# A nanobody against a TetR family transcriptional regulator

The nanobody covered a helical surface of its target, a TetR family transcriptional regulator from Bacillota. Aspartates and glutamates ran through this patch, with lysines toward either end and a tyrosine, a threonine and an asparagine grouped alongside.

Target sequence: MRHKDENKNENIFNATIQLINEIGLAETSMSKIAKKAKVSASTIYVYFENKEDLLNKLYLNVKKMMTEAIFNNFDASLSLQEAFENSLRKFVEFTLANKDYFLFIEQFQNSPLLNKISRDEITDICEPLYSLFEKGKKQHVFKQVDTNLLAIFTLQPLMQFVKEHFNGTTTINEANLNKVIQMSWDAIKA

Starting nanobody: QVQLVESGGGLVQPGGSLRLSCAASGFTLSNALMNWYRQVPGQGLEWVTSINTKGSTKYADSVKGRFTVSRDNPKSTVSLQMNSLKPEDTGVYYCMARLVTPTLTAHWGQGTQVTVSS

Backbone model:
Amino acid sequence: MRHKDENKNENIFNATIQLINEIGLAETSMSKIAKKAKVSASTIYVYFENKEDLLNKLYLNVKKMMTEAIFNNFDASLSLQEAFENSLRKFVEFTLANKDYFLFIEQFQNSPLLNKISRDEITDICEPLYSLFEKGKKQHVFKQVDTNLLAIFTLQPLMQFVKEHFNGTTTINEANLNKVIQMSWDAIKA
Amino acid sequence: QVQLVESGGGLVQPGGSLRLSCAASGFTLSNALMNWYRQVPGQGLEWVTSINTKGSTKYADSVKGRFTVSRDNPKSTVSLQMNSLKPEDTGVYYCMARLVTPTLTAHWGQGTQVTVSS
């Protein structure tokens, strides 16, 4: 029973992402999602209360997949700098391999539809990244500022870099990725 | 005036058990993601475990199956049950509250020493 529900949720999620990337967040509706997913409208409402509920659960799922891709099998022998740089490389690798997920994150993270319950859960999902920042602050390797500022200067330039790759403005290669990662390190180091 | 006070540390033989407690004041415990970290000699700060506002738990691989974290929101306490202790578990254990706010503010306790030694 639970496995069957997970498969239908995954099918609905995939259809939702495809629609958002084709017609945008505002034009995507529960009925269009049901049609794309090849399920009845009543079936969608068994799993999701409304569009907001679906989008929040989808966002949590994608953030969890991304964090797992970055931090699963993490090499504990890495120095703080190596761990930081490796995490940024894995972030870029995930987004390059998962364009549709990246584009959804980019659109939804600043949407008024993202609710407080999901923001609480995002904090938990992202704790592996925040623990790197806490370690660096305790060791006085990083600037003594709020953790959200460290996250902003670490991730937002990378997200913009990936966005420009996907829109054709630039092409990510080893050399320019190395430069962006070094700039992020320089921005947060003490 | 947020305060976190750890207790229950001490000297224990390998294979033994300890129960750490973290008493929280100055904020509503139910609104915080609670963590245990440890400072291991010769190594930096290490994340050990967390328990979120819904009671869901996560553990570092090095402690899975041996450590259990719990929270008692009415008593404003978080506990860490540590079983099958190893010399590698020696360190100063810190309770940390991450408030779910835009700043992602972390509040730290002063720590309690755990020493696992024959």
């Amino acid at each position: 029973m639970r496995h069957k529900d997970e498969n239908k949720n995954e099918n609905i999620f995939n259809a939702t992402i495809q629609l958002i990337n084709e017609i945008g967040l505002a034009e995507t509706s529960m009925s269009k999602i049901a049609k794309k997913a090849k399920v009845s409208a009543s079936t969608i409402y068994v799993y999701f209360e409304n569009k907001e509920d679906l989008l929040n659960k989808l966002y949590l799922n994608v953030k969890k997949m991304m964090t797992e891709a970055i931090f699963n099998n993490f090499d504990a022998s890495l120095s703080l700098q190596e761990a930081f740089e490796n995490s940024l490389r894995k972030f870029v690798e995930f987004t390059l391999a998962n364009k549709d997920y990246f584009l959804f994150i980019e659109q939804f993270q600043n949407s008024p539809l993202l609710n407080k319950i999901s923001r609480d859960e995002i904090t938990d999902i992202c704790e592996p990244l925040y623990s790197l920042f806490e370690k660096g602050k305790k060791q006085h390797v990083f600037k003594q500022v709020d953790t959200n500022l460290l996250a902003i200067f670490t991730l937002q330039p990378l997200m913009q870099f990936v966005k420009e790759h996907f829109n054709g403005t630039t092409t990510i290669n080893e050399a320019n990725l190395n430069k962006v990662i070094q700039m992020s390190w320089d921005a947060i180091k003490a | 005036q947020v305060q976190l006070v750890e207790s229950g540390g001490g000297l224990v033989q390998p294979g033994g058990s300890l129960r750490l407690s973290c008493a929280a004041s100055g904020f509503t415990l139910s609104n915080a993601l609670m963590n245990w970290y440890r400072q291991v000699p010769g190594q930096g700060l290490e994340w050990v475990t967390s328990i979120n506002t819904k009671g869901s738990t996560k553990y570092a691989d090095s402690v899975k199956g041996r450590f259990t974290v719990s929270r008692d929101n009415p008593k404003s306490t978080v506990s860490l049950q540590m079983n099958s202790l190893k010399p590698e578990d020696t360190g100063v254990y810190y309770c940390m509250a991450r408030l779910v706010t835009p700043t992602l503010t972390a509040h730290w306790g002063q720590g309690t020493q755990v020493t696992v030694s024959s």

All structures and binding changes described here were computed predictions, not experimental observations. Residues are numbered sequentially along each chain, without an antibody numbering scheme. Each mutant was built from and compared with the template, meaning the best design up to that point.

1. Leu104→Tyr changed a residue in the binder's CDR3 loop that rested against the target's Tyr130, Thr147 and Asn148. Predicted binding was far weaker. The mutant could not be placed reliably on the target, so its contacts were unknown. The larger, more rigid ring may have fitted poorly where leucine had sat.

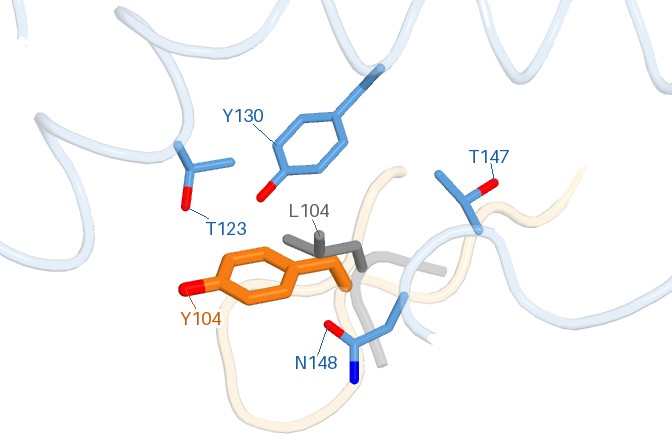
Leu104→Tyr, with the old side chain in gray, the new one in orange, and target residues Thr123, Tyr130, Thr147 and Asn148 in blue. Dashes in these pictures mark polar contacts in a single prediction; the text goes by what most predictions agree on, which may be fewer bonds.

2. Thr103→Ile + Leu104→Glu altered the same leucine and its neighbor, which touched target Asp146 and shared a backbone-to-backbone hydrogen bond with Asn148. The pair was predicted to destabilize the complex greatly. No trustworthy pose emerged. A carboxylate beside an acidic surface was a plausible liability, although the two effects could not be separated.

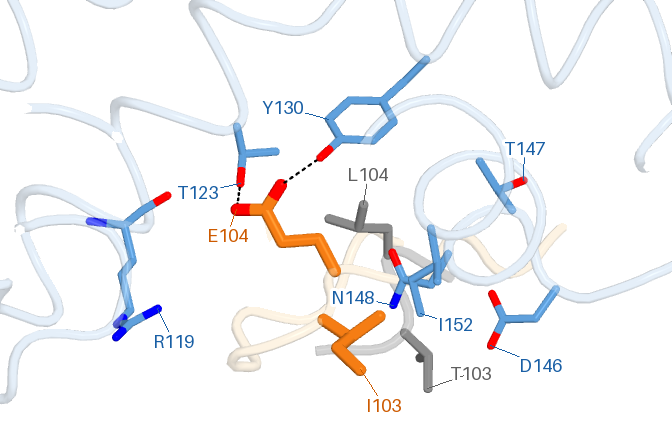
Thr103→Ile + Leu104→Glu near target Tyr130, Asp146, Thr147 and Asn148.

3. Leu33→Met + Arg98→Leu involved two loops. In CDR1, Leu33 lay against target Thr123 and Asp124; in CDR3, Arg98 formed salt bridges with target Glu127 and Glu134 and touched Thr123 and Tyr130. Predicted binding became much weaker. The new arrangement was uncertain, but leucine cannot form salt bridges, which probably contributed.

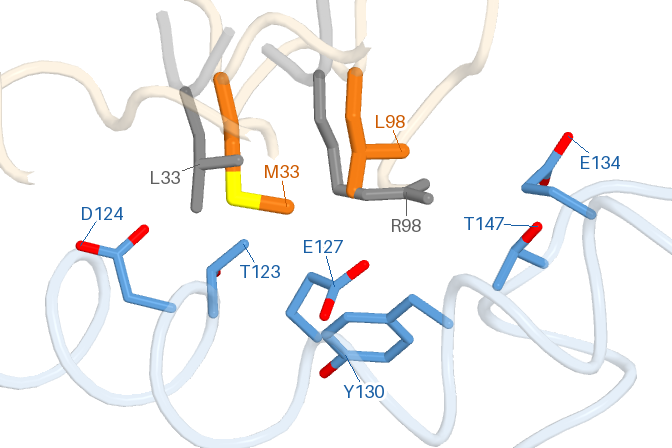
Leu33→Met + Arg98→Leu with target Thr123, Asp124, Glu127, Tyr130 and Glu134.

4. Leu33→Asn put a polar amide in place of the leucine lying against target Thr123 and Asp124. Predicted binding was stronger, and this mutant became the template. Asn33 only grazed target Asp120, Thr123 and Asp124, so its contacts did not explain the gain. Perhaps an amide was easier to accommodate than a hydrocarbon beside carboxylates, which favor water or other polar partners.

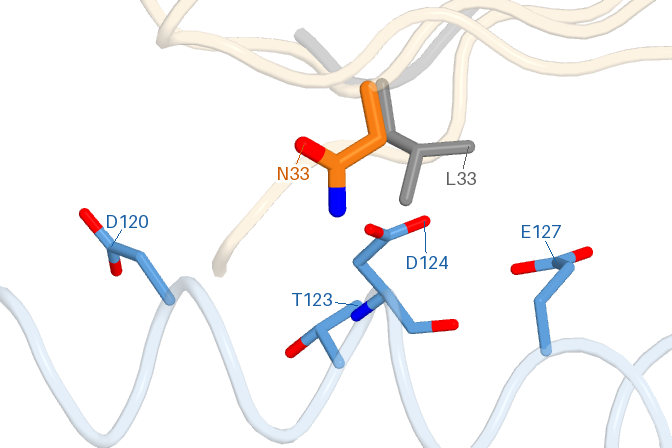
Leu33→Asn beside target Asp120, Thr123, Asp124 and Glu127.

5. Asn52→Asp + Thr103→Val replaced a CDR2 residue that had hydrogen-bonded to target Asp124 in the starting design, along with the threonine next to target Asp146 and Asn148. A large destabilization was predicted. The model found no dependable placement. Repulsion between binder Asp52 and target Asp124 was a likely factor, though valine may also have mattered.

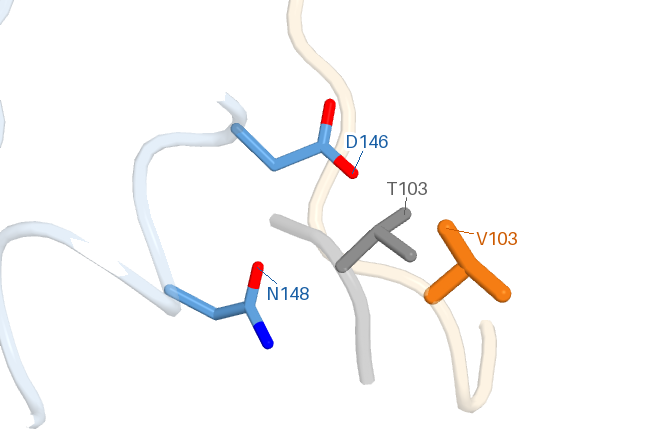
Thr103→Val near target Asp146 and Asn148, with the mutant overlaid on the earlier design's pose.

6. Arg98→Tyr + Thr103→Ile exchanged the arginine bridging target Glu127 and Glu134 and the threonine contacting Asp146 and Asn148. This mutant had far weaker predicted binding, and its contacts could not be assigned. As in mutant 3, a positive charge had been taken from between two glutamates, but a second replacement again clouded the interpretation.

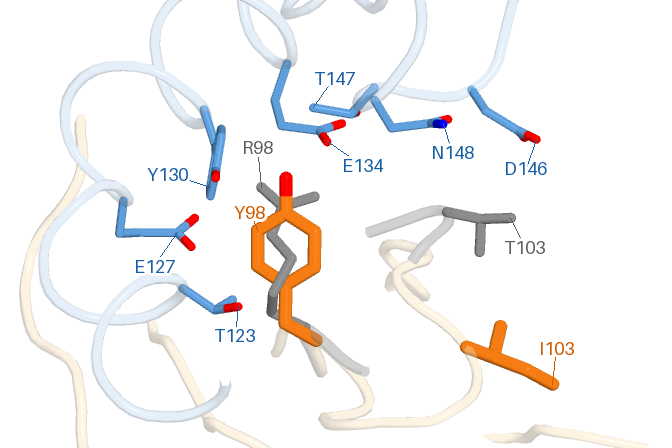
Arg98→Tyr + Thr103→Ile on the earlier design's pose, with target Glu127, Glu134, Asp146 and Asn148.

7. Pro102→Gln + Leu104→His changed a CDR3 proline that brushed target Asn148 and the leucine nestled against Thr123, Tyr130, Thr147 and Asn148. Together they were predicted to destabilize the complex severely. Gln102 found no steady partner, while His104 hydrogen-bonded to target Tyr130 and Asn148. Some contacts appeared elsewhere, but binder Thr103 lost its backbone bond to Asn148. The new bonds may not have repaid the loss of leucine's nonpolar fit or proline's restraint on the loop.

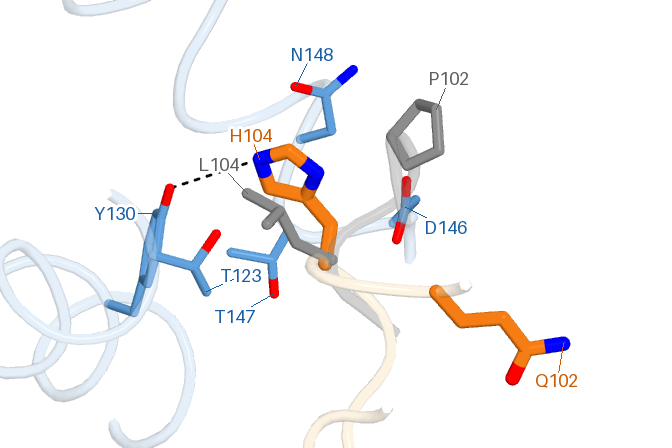
Pro102→Gln + Leu104→His beside target Thr123, Tyr130, Thr147 and Asn148.

8. Lys58→Phe + Thr103→Gln replaced a CDR2 lysine that held target Asp124 through a salt bridge and a hydrogen bond to its backbone, plus the threonine beside Asp146 and Asn148. The combination was predicted to stabilize the complex, and both replacements were carried forward. Phe58 leaned on target Asp124 and Ile125, and Gln103 still touched Asp146. Elsewhere, binder Asn33 gained a hydrogen bond to the backbone of target Asp120, while binder Asn35 and Tyr37 reached Glu127 and Glu134, respectively. A better overall fit may have outweighed the lost salt bridge, but neither replacement could be credited alone.

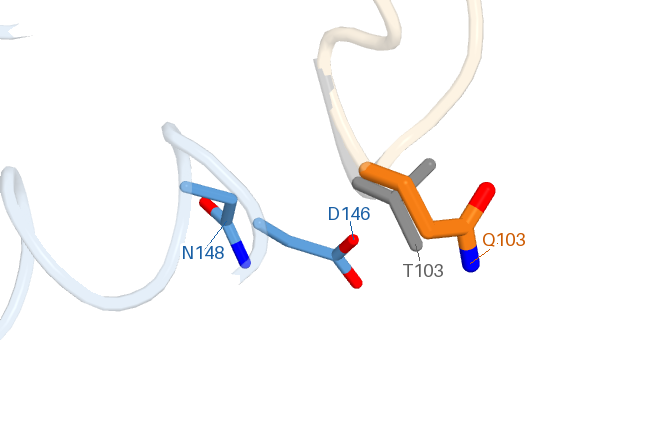
Thr103→Gln next to target Asp146 and Asn148.

9. Asn33→Leu + Gln103→Thr restored two starting residues, removing the asparagine bonded to target Asp120 and the glutamine touching Asp146. Predicted binding was much weaker, and no reliable pose was obtained. Since binder Phe58 remained, the template's advantage apparently depended on Asn33, Gln103 or both.

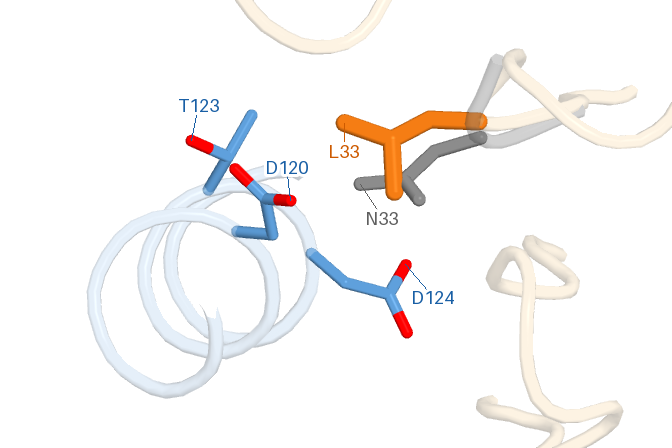
Asn33→Leu on the earlier design's pose, near target Asp120, Thr123 and Asp124.

10. Ser50→His + Asn52→Arg enlarged two CDR2 residues: the serine lightly touched target Asp124 and Glu127, and the asparagine sat against Asp124. The model predicted a strongly destabilized complex. His50 met target Glu127, and Arg52 met Asp124 without forming a salt bridge. Despite some gains elsewhere, binder Asn33 and Tyr37 lost their hydrogen bonds to Asp120 and Glu127. The added bulk probably disturbed the surrounding polar network.

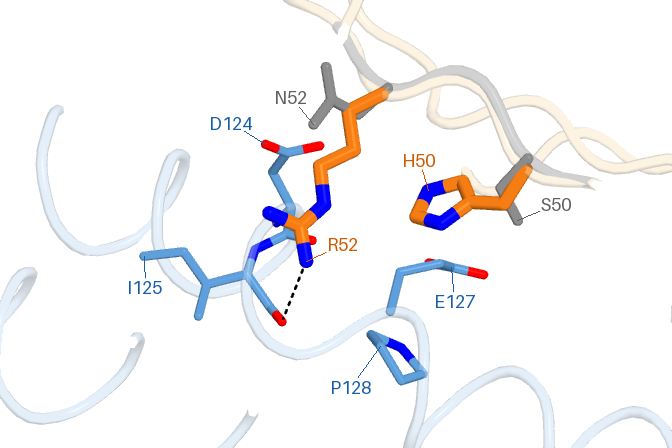
Ser50→His + Asn52→Arg near target Asp124, Ile125, Glu127 and Pro128, with the old binder overlaid on the new pose.

11. Asn52→Asp + Phe58→Tyr altered two binder residues resting on target Asp124, the phenylalanine also reaching Ile125. The result was far weaker predicted binding. The geometry remained unresolved. Charge repulsion from Asp52 was again a reasonable suspect, leaving tyrosine's own effect unknown.

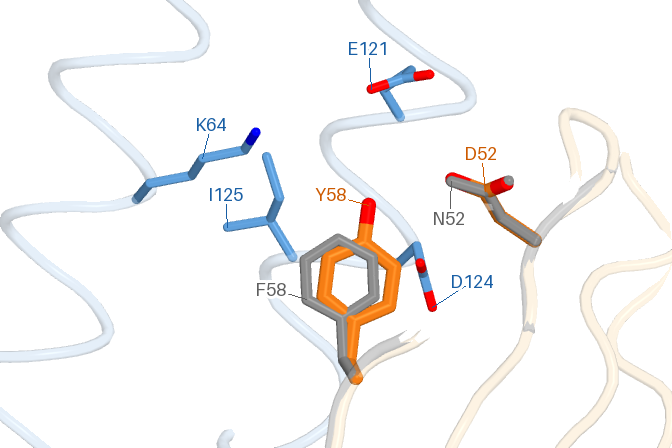
Asn52→Asp + Phe58→Tyr on the earlier design's pose, with target Lys64, Glu121, Asp124 and Ile125.

12. Phe58→Arg + Val100→Thr exchanged the ring against target Asp124 and Ile125 and a CDR3 valine against Asp120. Predicted binding grew stronger, making this the new template. Arg58 kept the ring's partners, with no salt bridge evident. Thr100 hydrogen-bonded to target Asp120 and touched Thr123; binder Thr53 also reached Asp120, while binder Trp47 left target Pro128. Threonine resembles valine in shape but offers a hydroxyl, and arginine's charge may have suited the acidic surroundings. Either or both could have helped.

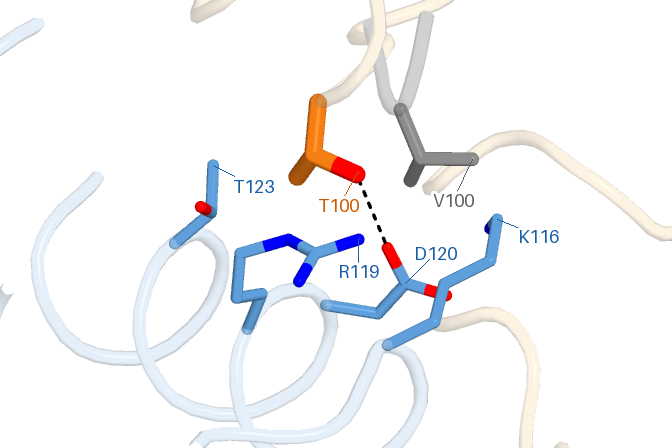
Val100→Thr among target Lys116, Arg119, Asp120 and Thr123.

13. Arg98→Lys + Gln103→Leu replaced the arginine paired with target Glu127 and Glu134 and the glutamine now resting on Asn148. These replacements were predicted to destabilize the complex greatly. No convincing pose was available to inspect. Lysine preserved the charge but may have lacked the reach and broad hydrogen-bonding head needed to engage both glutamates; Leu103 could also have been responsible.

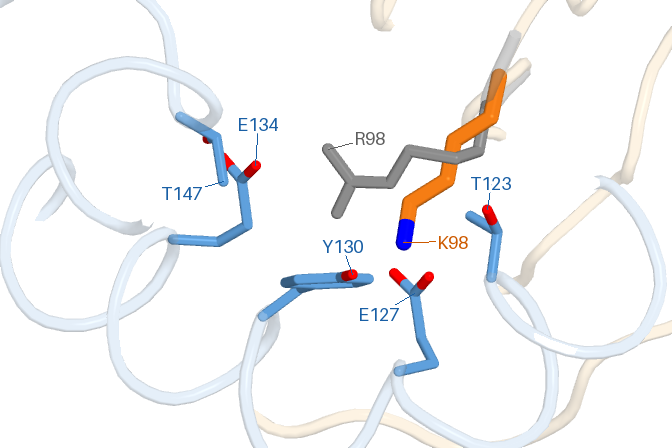
Arg98→Lys on the earlier design's pose, with target Thr123, Glu127, Tyr130 and Glu134.

14. Thr101→Leu changed a CDR3 residue with no consistent target contact. Predicted binding was essentially unchanged, and the template was kept. Leu101 touched target Arg119 and Ile122 and made backbone hydrogen bonds with Arg119 and Thr123. However, binder Lys54 lost its salt bridge to target Glu121, and binder Arg58 parted from Ile125, so gains and losses may have cancelled.

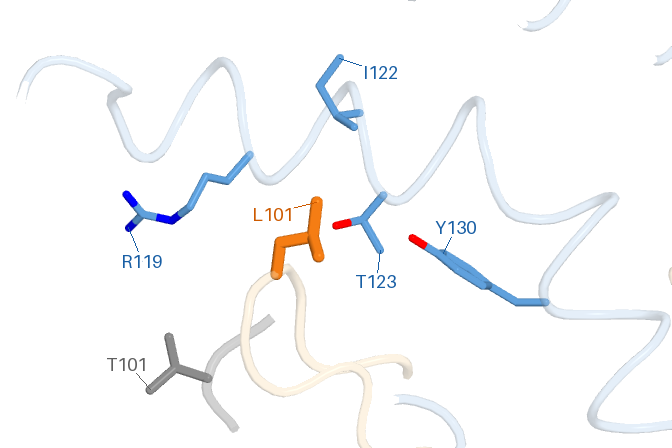
Thr101→Leu near target Arg119, Ile122, Thr123 and Tyr130, with the old binder overlaid on the new pose.

15. Asn33→Leu + Thr53→Lys replaced two hydrogen-bond partners of target Asp120, one in CDR1 and one in CDR2. Weaker binding was predicted. Leu33 settled against target Thr123 and Asp124 without the bond to Asp120. Lys53 formed a salt bridge with Asp120 but also approached the target's positive Lys116, and binder Lys54 lost contact with Ile117. Lost hydrogen bonds and like-charge repulsion plausibly outweighed the new ion pair.

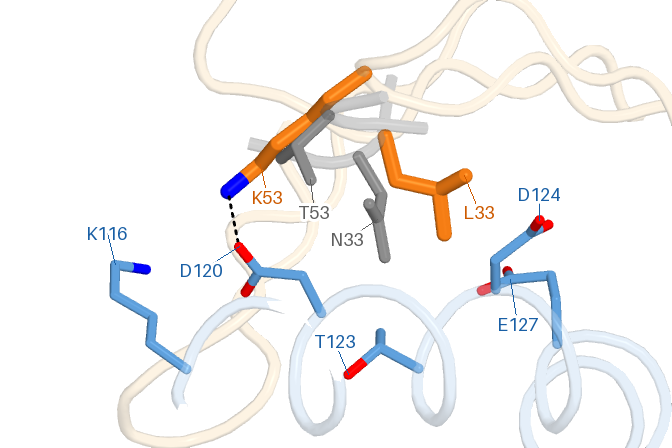
Asn33→Leu + Thr53→Lys with target Lys116, Asp120, Thr123 and Asp124.

16. Asn52→Asp, on its own, turned the amide hydrogen-bonded to target Asp124 into a carboxylate. Predicted binding was far weaker. Asp52 made no lasting target contact, binder Thr53 lost its hydrogen bond to Asp120, and framework residues Tyr37 and Leu45 separated from target Glu134 and Lys135. Exchanging a hydrogen-bond donor for a negative charge probably pushed this region away from Asp124, which would also fit mutants 5 and 11.

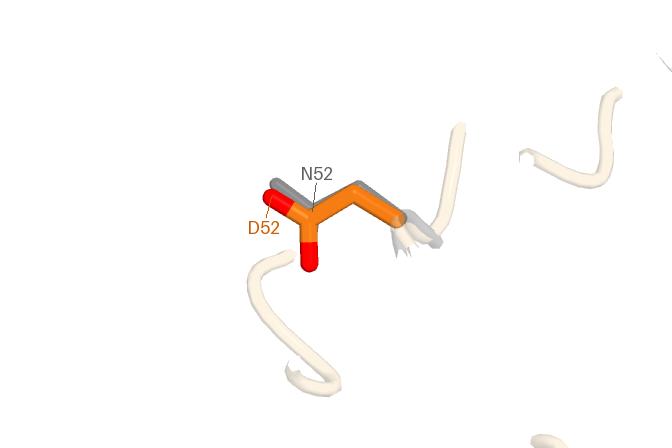
Asn52→Asp, with the old binder overlaid on the new pose.

The best design overall was mutant 12, which carried Leu33→Asn + Lys58→Arg + Val100→Thr + Thr103→Gln relative to the start. Its predicted binding was far stronger than the starting nanobody's, and its interface was modelled with confidence.

Final nanobody: QVQLVESGGGLVQPGGSLRLSCAASGFTLSNANMNWYRQVPGQGLEWVTSINTKGSTRYADSVKGRFTVSRDNPKSTVSLQMNSLKPEDTGVYYCMARLTTPQLTAHWGQGTQVTVSS

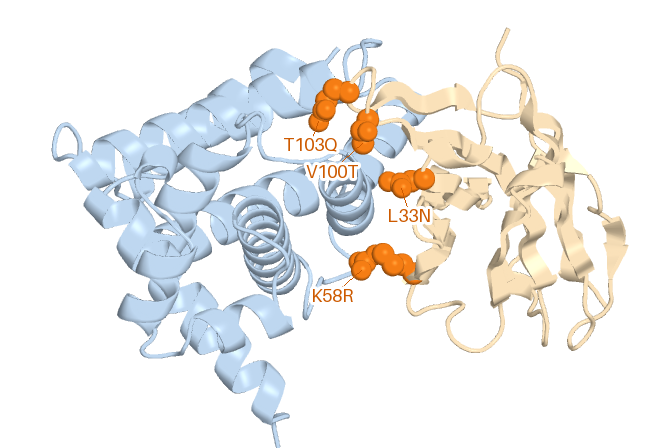
The whole final complex, with the target in pale blue, the binder in pale orange, and side chains that differ from the start as orange spheres.

The predictions favored a binder that met the target's acidic residues with compact polar side chains and well-placed positive charges. Binder Asn33, Thr53 and Thr100 hydrogen-bonded to target Asp120, binder Ser50 and Asn52 to Asp124, and binder Tyr37 to Glu127. Salt bridges joined binder Lys54 to target Glu121, and binder Arg98 to Glu127 and Glu134. Around this network, binder Leu104 supplied a nonpolar fit against target Tyr130, Thr147 and Asn148, while framework Leu45 and Trp108 covered the region around target Glu134. Arginine at binder position 58 and glutamine at 103 suited the final interface, though neither was tested alone.

The predictions argued most directly against aspartate at binder position 52 and tyrosine at 104. Paired replacements also cautioned against giving up Arg98, enlarging positions 50 and 52, or putting polar residues at 104, and asparagine was preferred to leucine at 33. Extra contacts alone were not enough: on this surface, the predictions favored adding polar partners while keeping most of the existing network in place.